# A minibinder for a DUF4258 domain-containing protein

The starting design was a 68-residue, three-helix minibinder set against a DUF4258 domain-containing protein from Gammaproteobacteria. Nothing was measured in a lab: the structures and the effect of every mutation were computed.

Target sequence: MAKTAQSIAAELNEIMRKNGNECMTLKWAQFYKVCERERIADVIMENIAKHMKKNDLHIIYGNNVIVVRDFCWNPVMI

Starting binder: MEAVIRRLHRKASRKLGIQVNYEAFERRAWAIIRVLRNDGGYNDEEIAEILDEIVDLAIESYLERMAQ

Structure prediction before any mutation:
């Protein structure tokens, strides 16, 4: 049974929290394990990114899979 | 890369309509740059493009949240 993009994004968010919650790097093999898939279609990768955005996370697919936490827009207290 | 960070900070401040804390923005931007360079293998031009997209998405997310 194939994991949904929503479930994958939730798991990545949890891993992120456990690893300092700023950024993390997964090897592609680790990413495939999280996805529980041997092949990942581009549409699935896009949907994972969309669900990650809901948790203020950005995923970058390159030589490795990189996840970064969104910018914090804290106003300056006056 | 400093010029890129300054340019993106100005864009974010303008689009958000607030004075974005530069020190916090710069620190976060450098952390992302280091990861993209060291773990992603990207060059500075590619990093600038990726960082620009990340900033744009973060701005969009903030504005969507404020619109509710």
């Amino acid at each position: 049974m194939a994991k949904t993009a929503q479930s994958i994004a939730a798991e990545l968010n949890e891993i992120m929290r456990k690893n300092g919650n700023e950024c993390m790097t997964l090897k592609w093999a680790q990413f495939y394990k999280v996805c529980e898939r041997e092949r990942i279609a581009d549409v699935i990768m896009e949907n994972i990114a969309k669900h990650m955005k809901k948790n203020d996370l950005h995923i970058i697919y390159g030589n490795n899979v990189i996840v970064v936490r969104d910018f914090c827009w804290n106003p300056v207290m006056i | 890369m400093e010029a890129v960070i300054r340019r993106l900070h100005r864009k974010a401040s303008r689009k958000l309509g607030i004075q974005v804390n530069y020190e916090a923005f710069e620190r976060r931007a450098w952390a992302i740059i280091r990861v993209l360079r060291n773990d992603g293998g990207y060059n500075d031009e590619e990093i600038a493009e990726i960082l620009d997209e990340i900033v744009d998405l973060a701005i969009e997310s903030y504005l969507e949240r404020m619109a509710q």

The binder gathered around two aromatic residues in a target loop. Its A12, L16, V20 and Y62 lay against target W73, its A29, I32, L51, I54 and V55 met target F71, and its F25 and A58 touched both rings. Helices 2 and 3 also crossed the target's strands, while the loop between these helices reached target T25, N63 and N64.

Each mutant was built on and compared with the working design, meaning the best design up to that point. All mutations were in the binder, and target residues are labelled as such.

## Helix 3 and the loop after helix 1

R65K replaced a helix 3 arginine that formed a salt bridge with target D56. The mutation was predicted to be harmless but offered no gain, and it was not kept. Lysine made the same bridge, so either positive side chain seemed to serve.

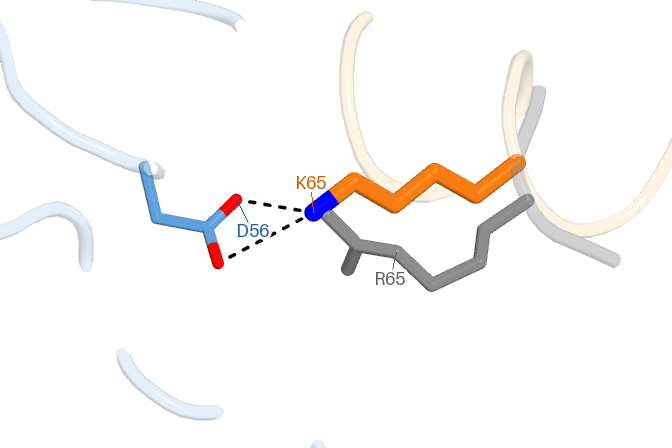
R65K beside target D56, with the old side chain in gray, the new one in orange and the target residue in blue. Here and below, any dashes link polar atoms that lie close in one sampled model; the text counts only contacts that most of the models share.

I59A trimmed a helix 3 isoleucine that only grazed target W73. The calculation was indifferent, and I59 stayed. Alanine was just as marginal to the ring, suggesting that bulk here mattered little. New contacts elsewhere, including a hydrogen bond from binder Y42 to the backbone of target Y61, brought no net benefit.

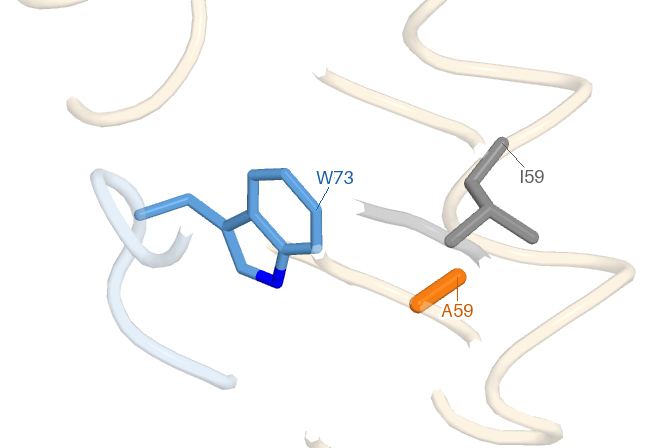
I59A with target W73.

E60D shortened the helix 3 glutamate that paired with target K53. Affinity was expected to stay about the same, and the mutant was set aside. Aspartate held no stable contact with the target, which implied that this salt bridge contributed little.

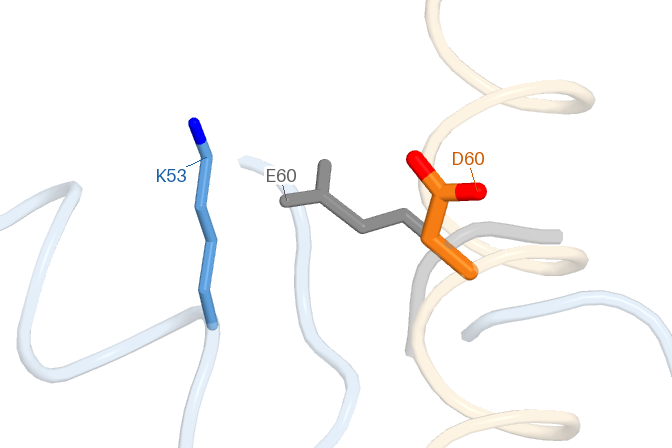
E60D with target K53.

I18L altered a loop residue at the fringe of target W73. It was computed to be neutral and was not adopted. Leucine brushed target W73 and P75, probably too lightly for its different branching to matter.

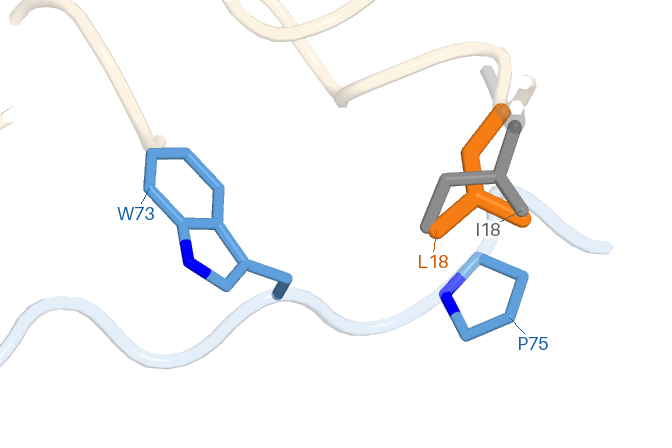
I18L with target W73 and P75.

## Helix 2 and the target's strands

R28K changed a helix 2 arginine that hydrogen-bonded to the backbone of target E22 and R69 and rested against both, as well as target F71. The calculation favored this mutant, which became the working design. Lysine retained the bond to target R69 and the contact with target F71, and it now formed a salt bridge with target E22. Its shorter, slimmer side chain may have placed the positive charge better between the acid and the backbone.

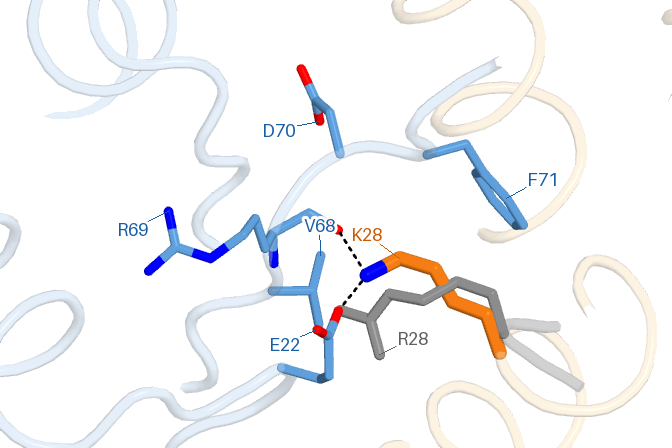
R28K among target E22, V68, R69, D70 and F71.

I18V and A31L were made together. In the working design, I18 leaned on target P75, and A31 of helix 2 just reached target C23. The pair was predicted to make little difference and was dropped. V18 lost steady contact, whereas L31 settled against target E22 and C23. A gain may have offset a loss, or neither may have mattered much.

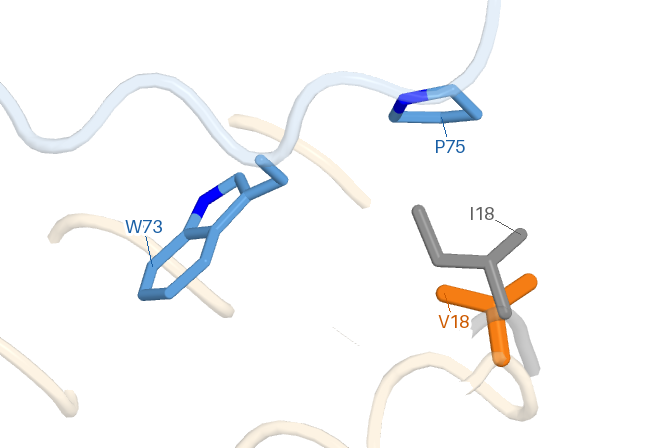
I18V with target W73 and P75.

V35A was paired with L51F. V35 on helix 2 had touched target C23 and I66, and L51 on helix 3 had touched target F71. This combination was computed to be unfavorable and was discarded. A35 only skimmed target C23 and T25, while F51 still met target F71. Reduced nonpolar cover over the strands was a plausible cause, although crowding by the new ring could not be excluded.

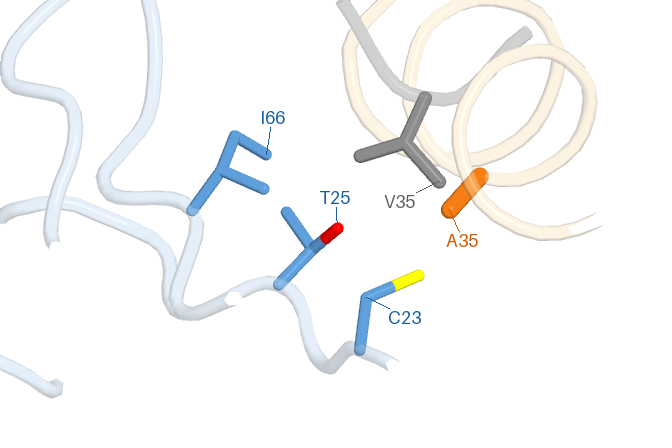
V35A with target C23, T25 and I66.

## Around the loop between helices 2 and 3

G40H put a side chain on a loop glycine whose backbone hydrogen-bonded to that of target N63. It was expected to enhance affinity greatly and joined K28 in the working design. The histidine itself had no lasting contact with the target. Instead, binder D39 gained a hydrogen bond to target N64, and binder Y42 lay against target N63 while bonding to the backbone of target N64. Some contacts disappeared, including V35 with target I66 and L36 with target I60. Replacing the flexible glycine may have encouraged a loop shape that presented its neighbours better.

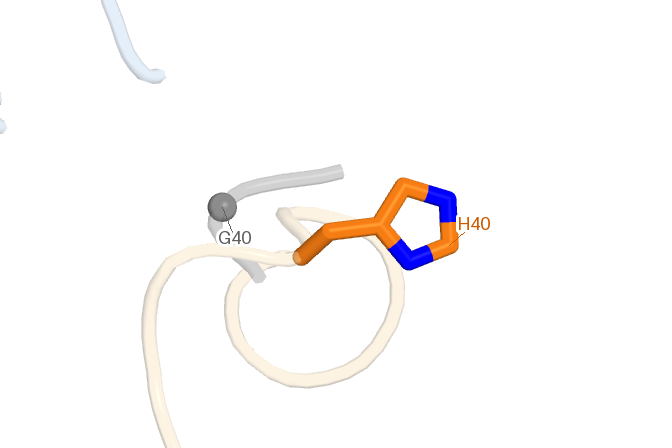
G40H, with the old binder overlaid on the new pose and no target residue near enough to draw.

V35T and L36Y changed adjacent helix 2 residues, the valine then touching target C23 and M24 and the leucine target I66. The mutant was strongly disfavored by the calculation and went no further. T35 held only target C23, while Y36 kept target I66 and, like binder H40, hydrogen-bonded to target T25. The contacts that D39 and Y42 had just gained with target N63 and N64 vanished. Disturbance of that loop arrangement probably outweighed the new bonds, though neither mutation could be blamed alone.

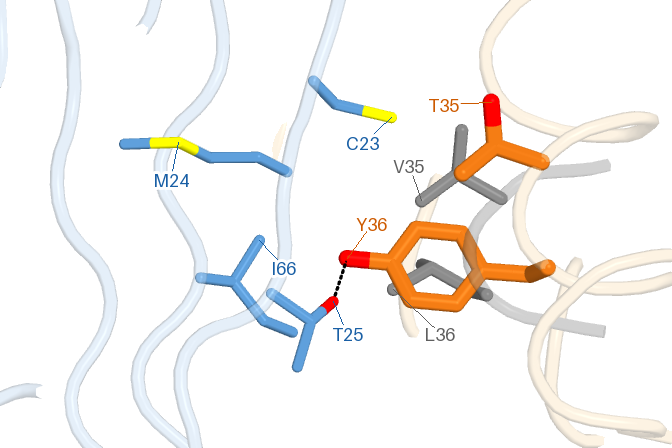
L36Y and V35T with target C23, M24, T25 and I66.

## Helix 3 and the surroundings of target F71 and W73

E53I and V55I placed isoleucines on helix 3, where E53 had rested on target I60 and V55 on target F71. No appreciable change was predicted, and neither was retained. Each isoleucine kept its predecessor's partner, so the added nonpolar surface apparently found little more to cover.

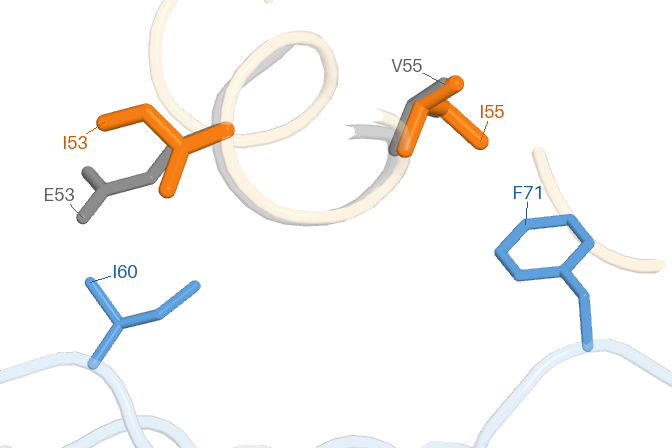
V55I and E53I with target I60 and F71.

F25W enlarged the helix 2 ring that touched both target F71 and W73. This was predicted to be harmful, so phenylalanine remained. Tryptophan still reached both rings, but binder I32 and V55 lost target F71, and K28 lost a hydrogen bond to the backbone of target D70. The larger indole likely pushed its neighbours away from a closely fitted site.

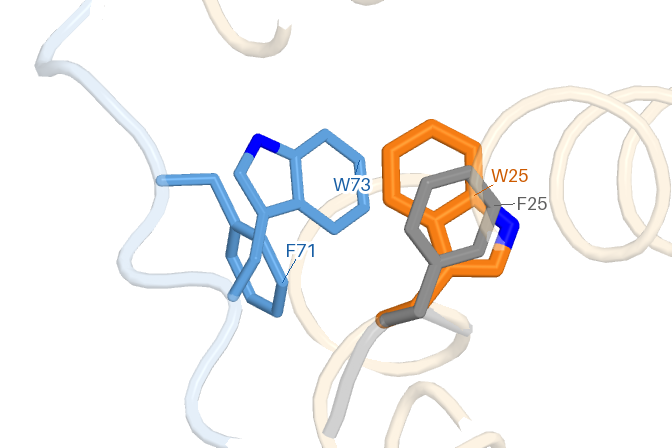
F25W with target F71 and W73.

E46S replaced a helix 3 glutamate in glancing contact with target N63. The computed effect was negligible, and the working design stood. Serine had no persistent target contact, consistent with a position peripheral to the interface.

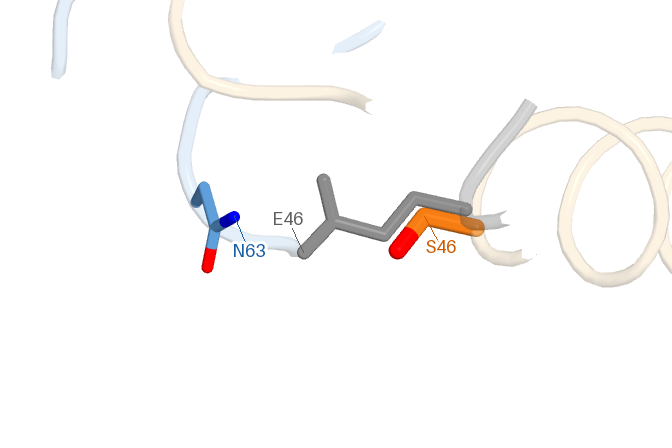
E46S with target N63.

L16M and N21Y came as a pair. L16 on helix 1 had lain against target W73, and N21 in the following loop had faintly contacted target N74 and V76. The mutant was predicted to be helpful, and both mutations were carried forward. M16 stayed on target W73 and Y21 rested on target P75, although binder I18 lost its contact with target W73. Aromatic rings often stack well on proline, which could explain the gain, but the tyrosine's share could not be separated from the methionine's.

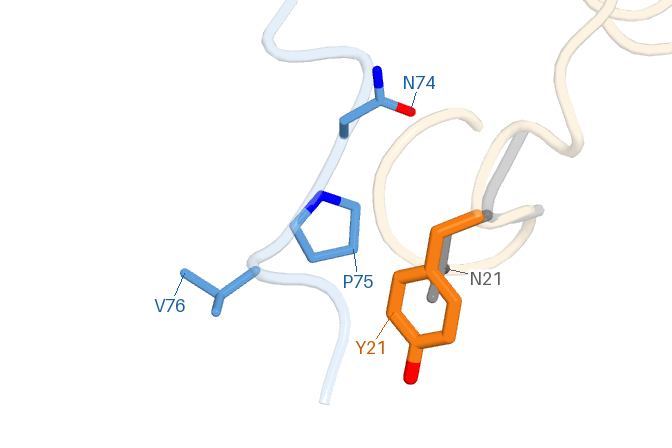
N21Y with target N74, P75 and V76.

Q19L changed a glutamine in the same loop that scarcely reached target N74. The calculation neither favored nor disfavored it, and it was left out. Leucine merely brushed target W73 and N74, and was presumably too exposed to add much. Binder I18 regained target W73 without evident benefit.

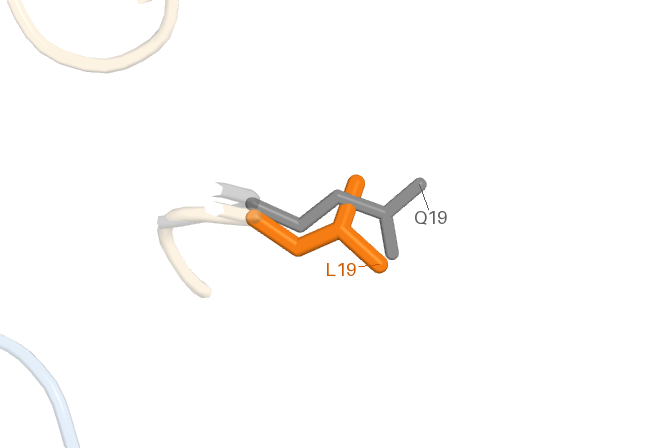
Q19L, with no target residue near enough to draw.

A58V enlarged a helix 3 alanine that sat against target F71 and W73 and made a backbone hydrogen bond with the latter. A large reduction in affinity was expected, and alanine was kept. Valine touched both rings, but the hydrogen bond was gone. Binder F25 and V55 also lost target F71, and K28 lost its bond to the backbone of target D70. The branched side chain probably acted as a wedge where the helix needed to approach closely.

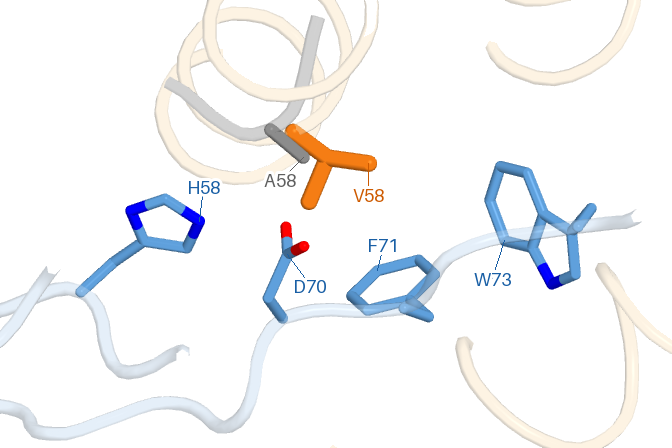
A58V with target H58, D70, F71 and W73.

## The target's strands and the rim of target W73

E53I was made on its own, again replacing the glutamate that lay against target I60. It was computed to be harmless but no better, and was not taken up. This time the isoleucine only grazed target I60. As with the earlier double mutant, a more hydrophobic residue here seemed to offer no advantage.

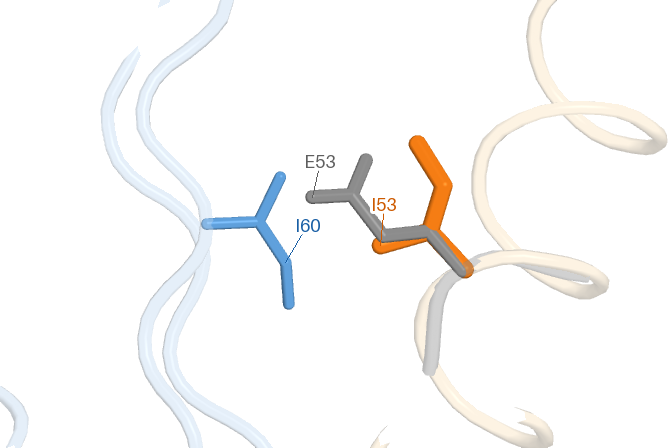
E53I with target I60.

V20F and V35F exchanged two valines for phenylalanines. V20 in the loop after helix 1 had touched target W73, and V35 on helix 2 had touched target C23. The result was computed to be highly unfavorable, and both valines stayed. F20 still met target W73, and F35 spread across target C23, M24 and T25. Meanwhile binder I32 lost target C23, L36 lost target I66, and D39 lost its hydrogen bond to target N64. These losses clustered near position 35, suggesting that its ring displaced helix 2, though F20 may also have contributed.

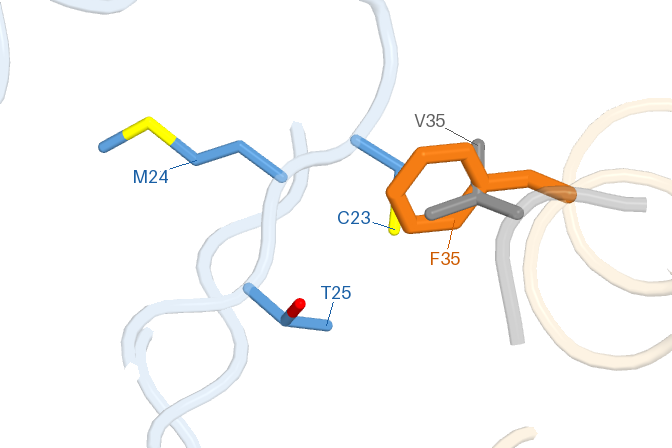
V35F with target C23, M24 and T25.

## The whole interface

The best design carried L16M, N21Y, R28K and G40H. The calculation favored it far above the starting design and modelled its interface with confidence.

Final binder: MEAVIRRLHRKASRKMGIQVYYEAFERKAWAIIRVLRNDHGYNDEEIAEILDEIVDLAIESYLERMAQ

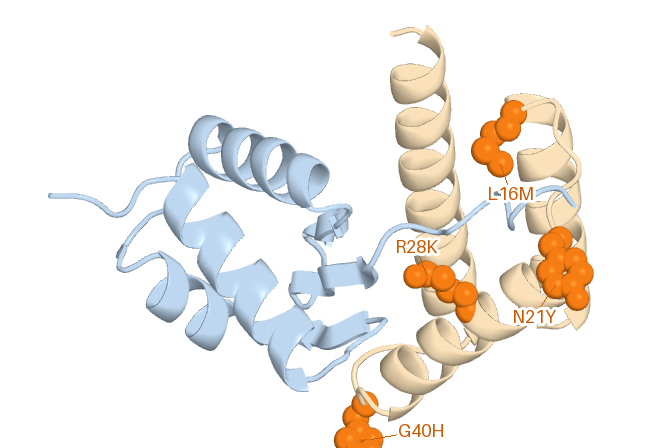
The final complex, with the target in pale blue, the binder in pale orange and the side chains that differ from the start as orange spheres.

The predictions favored a snug nonpolar enclosure of target F71 and W73, formed by binder A12, M16, V20, F25, I32, V55, A58 and Y62. Size mattered at its centre, where alanine was much preferred to valine at position 58 and phenylalanine was preferred to tryptophan at 25. At its edge, lysine was favored over arginine at 28, linking target E22 with the backbone of target R69 and D70. A tyrosine at 21, lying on target P75, was favored in combination with methionine at 16.

Over the target's strands, the favored design used medium-sized aliphatic residues, including I32, V35, L36, I50 and I54. Every mutant that replaced V35 was disfavored, whether the new residue was smaller, more polar or larger, though each carried a second mutation. In the adjoining loop, histidine was strongly favored over glycine at 40, apparently because it helped D39 and Y42 engage target N63 and N64.

The substitutions tried at positions 18, 19, 46, 53, 59, 60 and 65 made little predicted difference. What the predictions mainly argued against was added bulk at positions 25 and 58, and changes around 35 and 36 that gained local contacts at the expense of the loop's hydrogen bonds to target N64.